Mutating a minibinder against a stress-response A/B barrel protein

The target is a stress-response A/B barrel domain-containing protein, or possibly a single domain of it. The site combines a helical surface bearing acidic and basic side chains with neighboring strands that offer hydrophobic ones. The binder is a helical miniprotein of 92 residues.

Target sequence: MAARGITRVTLFKVPKEGDQKTFLDFYGKMKSKALKDGKPYILSVEAGLPFEDKRAQGYTVSVITKFASKADFDYYDTECAAHAELKEFAKTAHEGVMMVFFENALA

Starting binder sequence: SIPRLLRQLRRLQRRVARVERQQARHKRRNAGNNSGAVQRRARQLRRRLSELENQGAVVAMEIIALAERAGGRGGQRLVRRVEKVLNYLLAH

The two are predicted to dock like this:
Amino acid sequence: MAARGITRVTLFKVPKEGDQKTFLDFYGKMKSKALKDGKPYILSVEAGLPFEDKRAQGYTVSVITKFASKADFDYYDTECAAHAELKEFAKTAHEGVMMVFFENALA
Amino acid sequence: SIPRLLRQLRRLQRRVARVERQQARHKRRNAGNNSGAVQRRARQLRRRLSELENQGAVVAMEIIALAERAGGRGGQRLVRRVEKVLNYLLAH
């Protein structure tokens, strides 16, 4: 079977504006810095600060990351050095996170 | 029970801290060394950390669910306390 792309959606509750900017800086560099077997492997990264809206439920950083396969997603999730640097910062910078990942059911 | 799950969570937190110290030591001892062996050890430590963090997050979520059911000021206090631990463990 052909490999299917994976979309990862991540939302963080980040109370400090300075930390929100730091999250965006990490994600702005992620596509170029994240390497698997010495090569960039992330298809796209989009991140932003949600507009003020009660339906946002207190989330202040939103991210969409796309991968060519489940294997690339798994690598990002547990082995990627660039992602590990972000995780280390995130451990004390957020007050809540939601992460889902999926294949596009509409393709 | 909540007391048993709290003991389990504390054990997992100690193991997480141990791996974090191993990562810091590995980084210090091998600064500037990008050999395959150094990189393989770094990946192994990242995988081990992820495994422990996932186990700890599951335990933390179970404690929160039980504390929410119990309710009251004691339950709310426990939820807030364990949520800080959960947020540390769930870094994405």

All structures and outcomes here come from a computational model, so they are plausible predictions that no measurement has confirmed. Each mutant is made from, and compared with, the baseline, meaning the best design so far.

What happens on mutating binder tyrosine 88 to glutamate? Tyr88, in the third helix, rests against the target's Lys91 and Thr92.

Prediction: The mutant is a much poorer predicted binder, and the starting design remains the baseline. The model cannot place the mutant on the target with confidence. Glutamate could in principle pair with a lysine, but it probably cannot replace the broad packing surface of the ring.

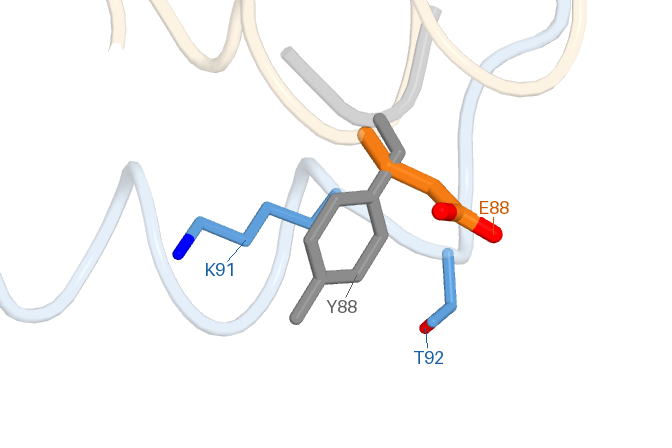
Binder tyrosine 88 to glutamate, with the old side chain in gray, the new one in orange, and the target's Lys91 and Thr92 in blue. Each close-up shows one of several predicted models, with close polar atoms joined by dashes; the description keeps to bonds found in a majority of the models.

What follows from changing binder glutamate 53 to aspartate and asparagine 87 to glutamate? Glu53, in the second helix, forms a salt bridge with target Lys91. Asn87, in the third, lies against target His94 and Glu95 and hydrogen bonds with both.

Prediction: This is a large predicted loss, with no reliable binding arrangement. The shorter aspartate may fall short of Lys91, and the new glutamate may repel Glu95, but their effects cannot be separated.

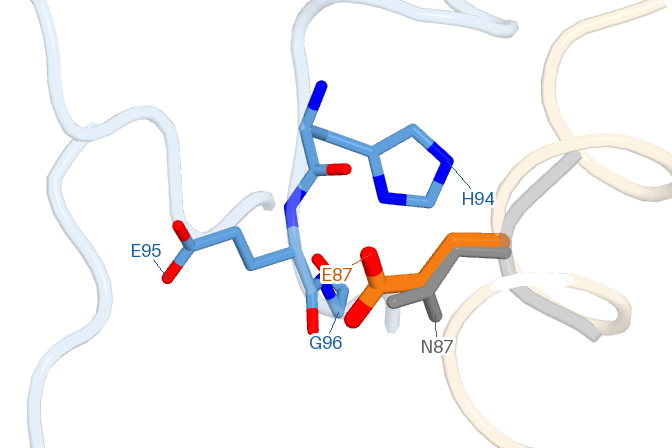
Binder asparagine 87 to glutamate, overlaid on the baseline pose beside target His94, Glu95 and Gly96.

How does mutating binder arginine 46 to tyrosine play out? From the second helix, Arg46 hydrogen bonds to the backbone of target Glu79 and touches Ala81 and Ala84.

Prediction: The mutant ranks far lower. Tyr46 contacts target Thr78, Glu79, Ala84 and Lys87, and hydrogen bonds to that lysine. Elsewhere, binder Lys27 gains a salt bridge with target Glu88, while binder His92 loses contact with target Met99. The new contacts apparently do not make up for arginine's positive charge and its bond to the target backbone.

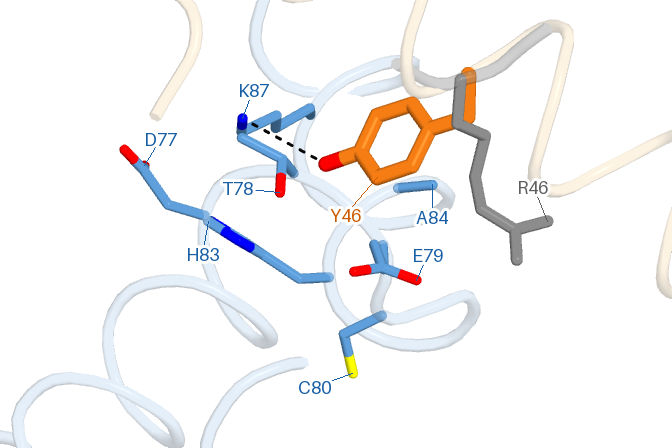
Binder arginine 46 to tyrosine, among target residues including Thr78, Glu79, Ala84 and Lys87.

What is the effect of binder asparagine 87 to isoleucine? Asn87 bonds to target His94 through its own backbone, and to the backbone of target Glu95 through its side chain.

Prediction: The result is a poorer predicted binder. Ile87 keeps the packing and the bond to His94 but loses the bond to Glu95, and binder Tyr88 comes away from target Thr92. The likely cause is that a hydrocarbon side chain cannot hydrogen bond as the amide does.

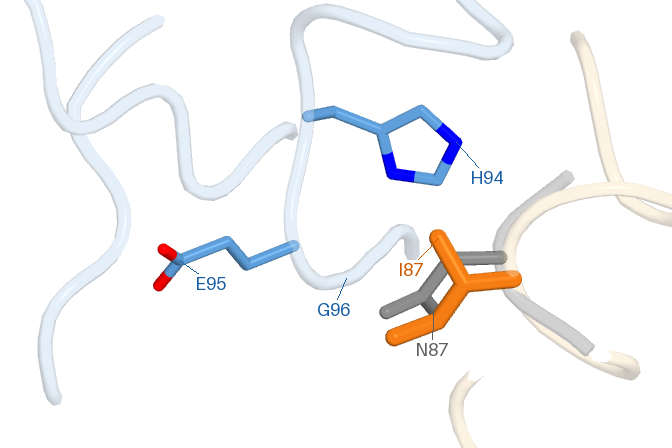
Binder asparagine 87 to isoleucine, next to target His94, Glu95 and Gly96.

What about binder arginine 47 to asparagine together with asparagine 87 to serine? Arg47, in the second helix, leans on target Glu79, while Asn87 meets target His94 and Glu95.

Prediction: The pair ranks far below the baseline, and its position on the target is uncertain. Both side chains become shorter and may no longer reach their partners, though this mutant alone cannot apportion the loss.

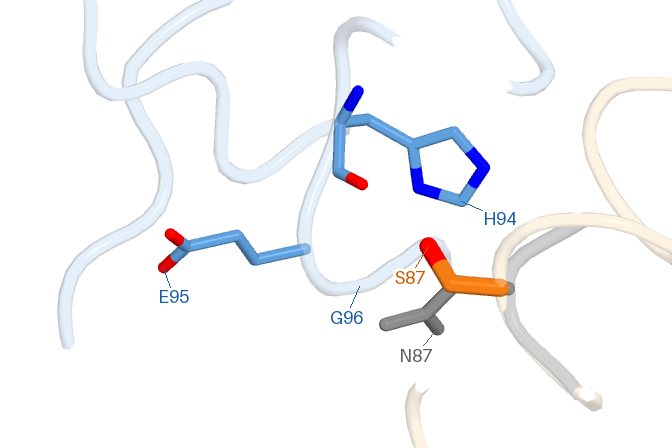
Binder asparagine 87 to serine, superimposed on the baseline pose with target His94, Glu95 and Gly96.

How does the design respond to binder glutamate 20 to tyrosine? Glu20 reaches from the first helix to form a salt bridge with target Lys91.

Prediction: It ranks lower. Tyr20 lies against Lys91 and hydrogen bonds to it, while binder Arg47 loses its packing against target Glu79. A neutral hydroxyl is probably a weak substitute for a negative charge beside this lysine.

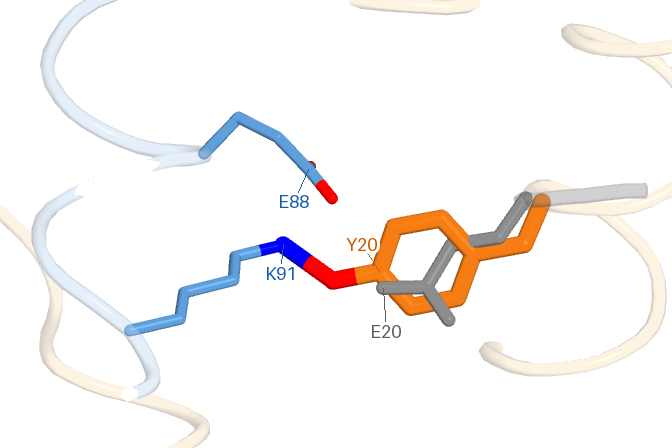
Binder glutamate 20 to tyrosine, with target Glu88 and Lys91.

And what of binder glutamate 20 to alanine, which trims the same partner of target Lys91 to a methyl group?

Prediction: This too is a predicted loss. Ala20 makes no lasting contact with the target, and binder Tyr88 no longer touches target Thr92. Since both a large and a small neutral residue rank lower, the charge is probably what counts at position 20.

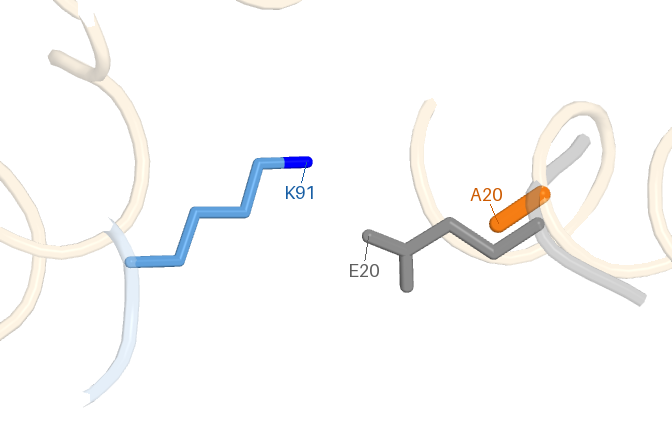
Binder glutamate 20 to alanine, with target Lys91.

What does binder arginine 47 to asparagine do by itself? In the baseline, Arg47 lies against target Glu79.

Prediction: The mutant is a far poorer predicted binder, with no dependable placement on the target. A long, positive side chain seems to be needed near the acidic Glu79. This mutation could account for the earlier loss when it is paired with serine 87, so the effect of that serine remains unknown.

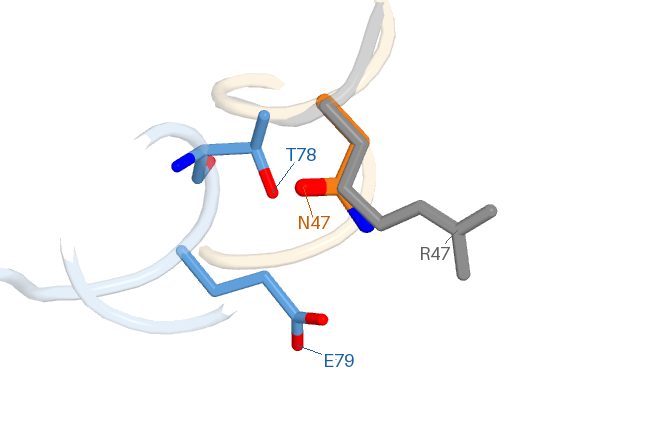
Binder arginine 47 to asparagine, overlaid on the baseline pose near target Thr78 and Glu79.

What comes of binder arginine 46 to lysine? The position stays positive where Arg46 bonds to the backbone of target Glu79 and touches Ala81 and Ala84.

Prediction: A large predicted loss follows, and the model settles on no trustworthy complex. Charge alone appears insufficient. Taken with the tyrosine result, this suggests a need for arginine's reach and its flat, hydrogen-bonding guanidinium group.

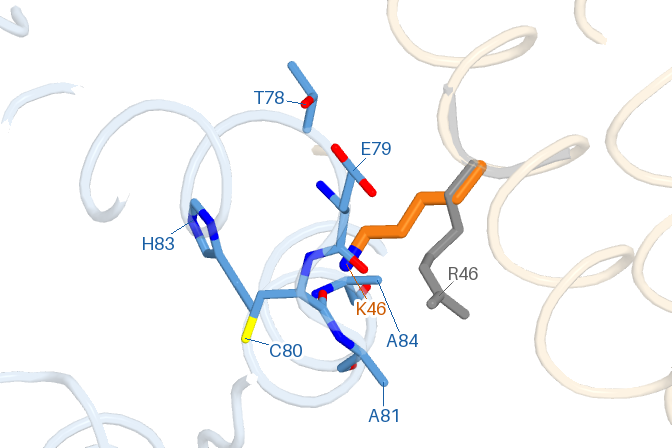
Binder arginine 46 to lysine, set onto the baseline pose near target Glu79, Ala81 and Ala84.

What happens with binder leucine 90 to alanine? Leu90 sits in the loop that ends the chain, and its backbone hydrogen bonds to target His94.

Prediction: The mutant is a better predicted binder and becomes the baseline. Ala90 keeps the backbone bond, and binder Tyr88 loses its contact with target Thr92, which therefore seems dispensable. These contacts do not explain the gain, although a smaller side chain may let the tail settle more easily.

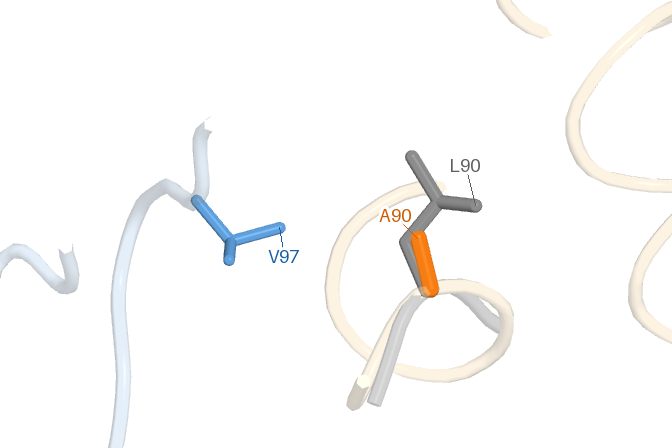
Binder leucine 90 to alanine, near target Val97.

How do binder arginine 43 to tyrosine and arginine 47 to lysine fare together? In the baseline carrying Ala90, both of these second-helix arginines lie against target Glu79 and form salt bridges with it.

Prediction: The mutant ranks much lower. Tyr43 touches and hydrogen bonds to Glu79, while Lys47 only grazes target Thr78. Binder Tyr88 regains target Thr92, and the backbone of binder His92 loses a bond to target Arg8. Losing the salt bridges to Glu79 is the likely cause, though neither mutation is tested alone.

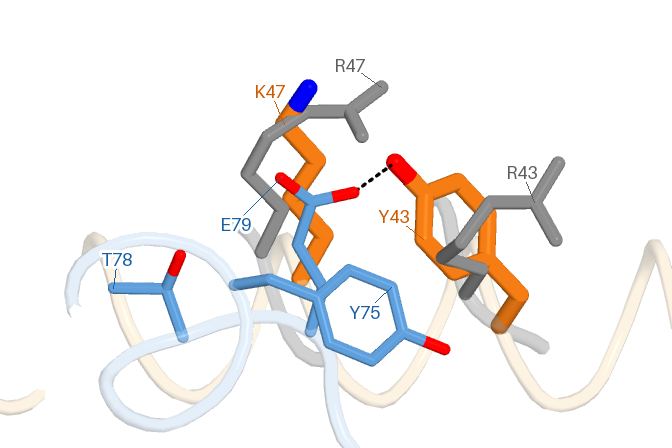
Binder arginine 43 to tyrosine and arginine 47 to lysine, with target Tyr75, Thr78 and Glu79.

Where does binder serine 50 to asparagine rank? Ser50, in the second helix, sits against target Thr78.

Prediction: It ranks lower. Asn50 still touches Thr78 and hydrogen bonds to its backbone and to target Lys87. Meanwhile binder Arg46 gains packing against target Glu79 and binder Arg43 loses it. The larger side chain may nudge the helix out of its preferred fit, at a cost its hydrogen bonds do not repay.

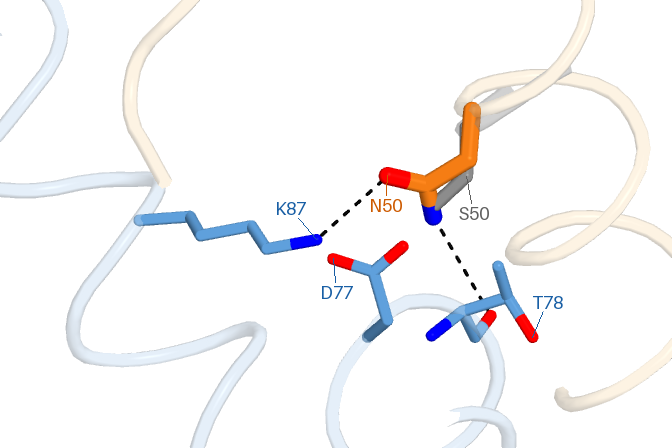
Binder serine 50 to asparagine, with target Asp77, Thr78 and Lys87.

What is the effect of binder histidine 92 to leucine? His92, the last residue of the chain, rests on Val97 and Met99 in a target strand, and its backbone bonds to target Arg8 and His83.

Prediction: This is a predicted gain, and Leu92 joins Ala90 in the baseline. Leucine keeps the same partners, so no new contact explains the result. Its nonpolar side chain probably suits valine and methionine better than the polar histidine ring does.

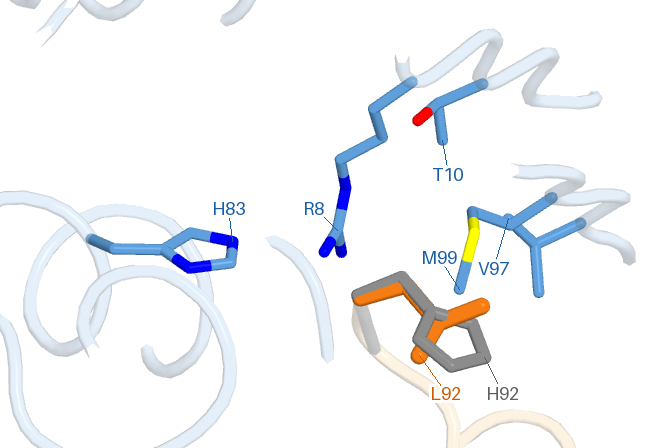
Binder histidine 92 to leucine, with target Arg8, Thr10, His83, Val97 and Met99.

What follows from binder serine 50 to alanine plus valine 58 to aspartate? In the current baseline, Ser50 touches target Thr78 and hydrogen bonds to its backbone. Val58, further along the second helix, has no stable target contact.

Prediction: The ranking is essentially unchanged, and neither mutation is kept. Ala50 still touches Thr78, and Asp58 finds no steady partner. Unless the mutations offset each other, small size seems to matter more than hydrogen bonding at position 50.

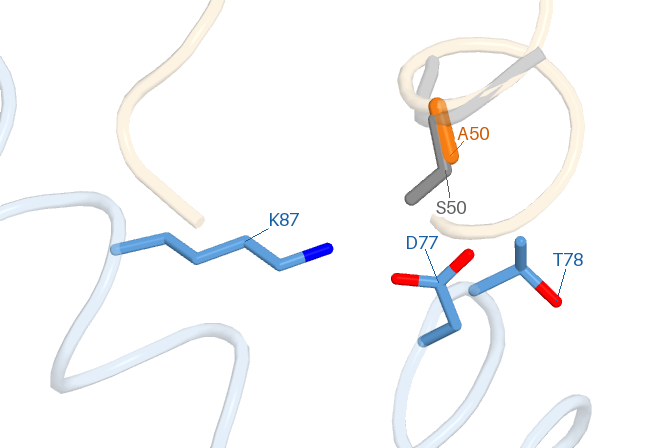
Binder serine 50 to alanine, with target Asp77, Thr78 and Lys87.

What about binder valine 16 to isoleucine, again with valine 58 to aspartate? Neither Val16, in the first helix, nor Val58 consistently touches the target.

Prediction: The mutant ranks about level with the baseline, which stays as it is. Neither new side chain engages the target, which probably explains why so little changes.

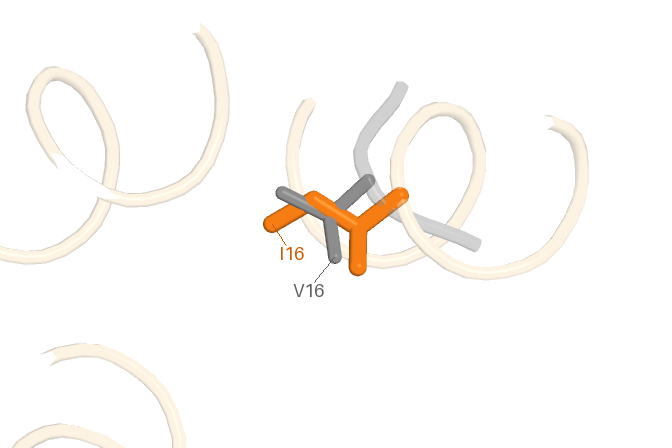
Binder valine 16 to isoleucine, with no target residue near enough to show.

How does binder tyrosine 88 to glutamate fare now that Ala90 and Leu92 are present? Here Tyr88 rests on target Lys91 alone.

Prediction: It is again a much poorer predicted binder. Glu88 only brushes Lys91, despite their opposite charges. The same result in two backgrounds suggests that this position needs a bulky surface to lie along the lysine's hydrocarbon chain.

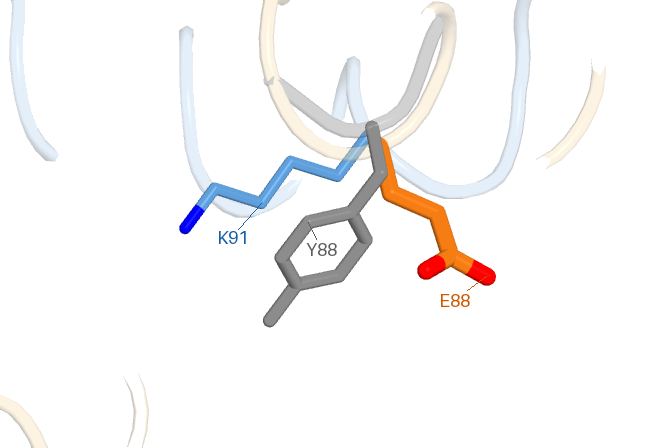
Binder tyrosine 88 to glutamate, beside target Lys91.

What happens on changing binder asparagine 54 to lysine and glutamate 83 to glutamine? Asn54 is in the second helix and Glu83 in the third, and neither has a persistent target contact.

Prediction: The mutant ranks higher, and both mutations enter the baseline. Lys54 forms a salt bridge with target Asp77, while Gln83 stays out of steady contact. The bridge is a plausible source of the gain, as it extends the charge pairing along this acidic stretch. However, both mutations make the binder more positive, and neither is tested alone.

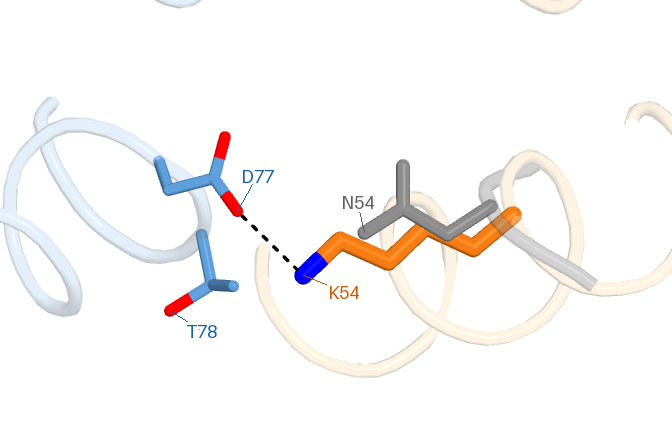
Binder asparagine 54 to lysine, with target Asp77 and Thr78.

This last mutant is the best design overall, a far better predicted binder than the start, with a confidently modelled interface. It carries asparagine 54 to lysine, glutamate 83 to glutamine, leucine 90 to alanine and histidine 92 to leucine.

Final binder sequence: SIPRLLRQLRRLQRRVARVERQQARHKRRNAGNNSGAVQRRARQLRRRLSELEKQGAVVAMEIIALAERAGGRGGQRLVRRVQKVLNYLAAL

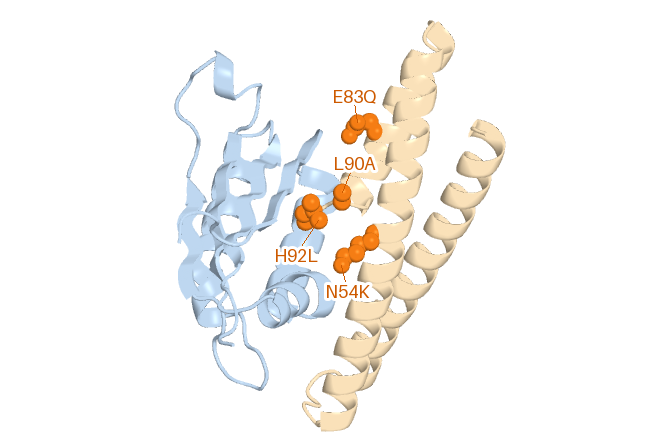
The final complex, with the target in pale blue, the binder in pale orange, and side chains that differ from the start as orange spheres.

Along the target's acidic stretch, the predictions favor a positive second helix: binder Arg43 and Arg47 paired with target Glu79, binder Arg46 bonded to that residue's backbone, and probably binder Lys54 facing target Asp77. Among them, position 50 does best with a small side chain against target Thr78. Around target Lys91, the favored design supplies negative charge from Glu20 and Glu53 and a packing surface from Tyr88.

At the end of the binder, the predictions favor Asn87 for its bond to the backbone of target Glu95, a small Ala90 whose backbone meets target His94, and a hydrophobic Leu92 on target Val97 and Met99. They argue against replacing the interface arginines, even with lysine, and against neutralizing position 20, enlarging position 50, removing the amide at 87 or trading the ring at 88 for an acid.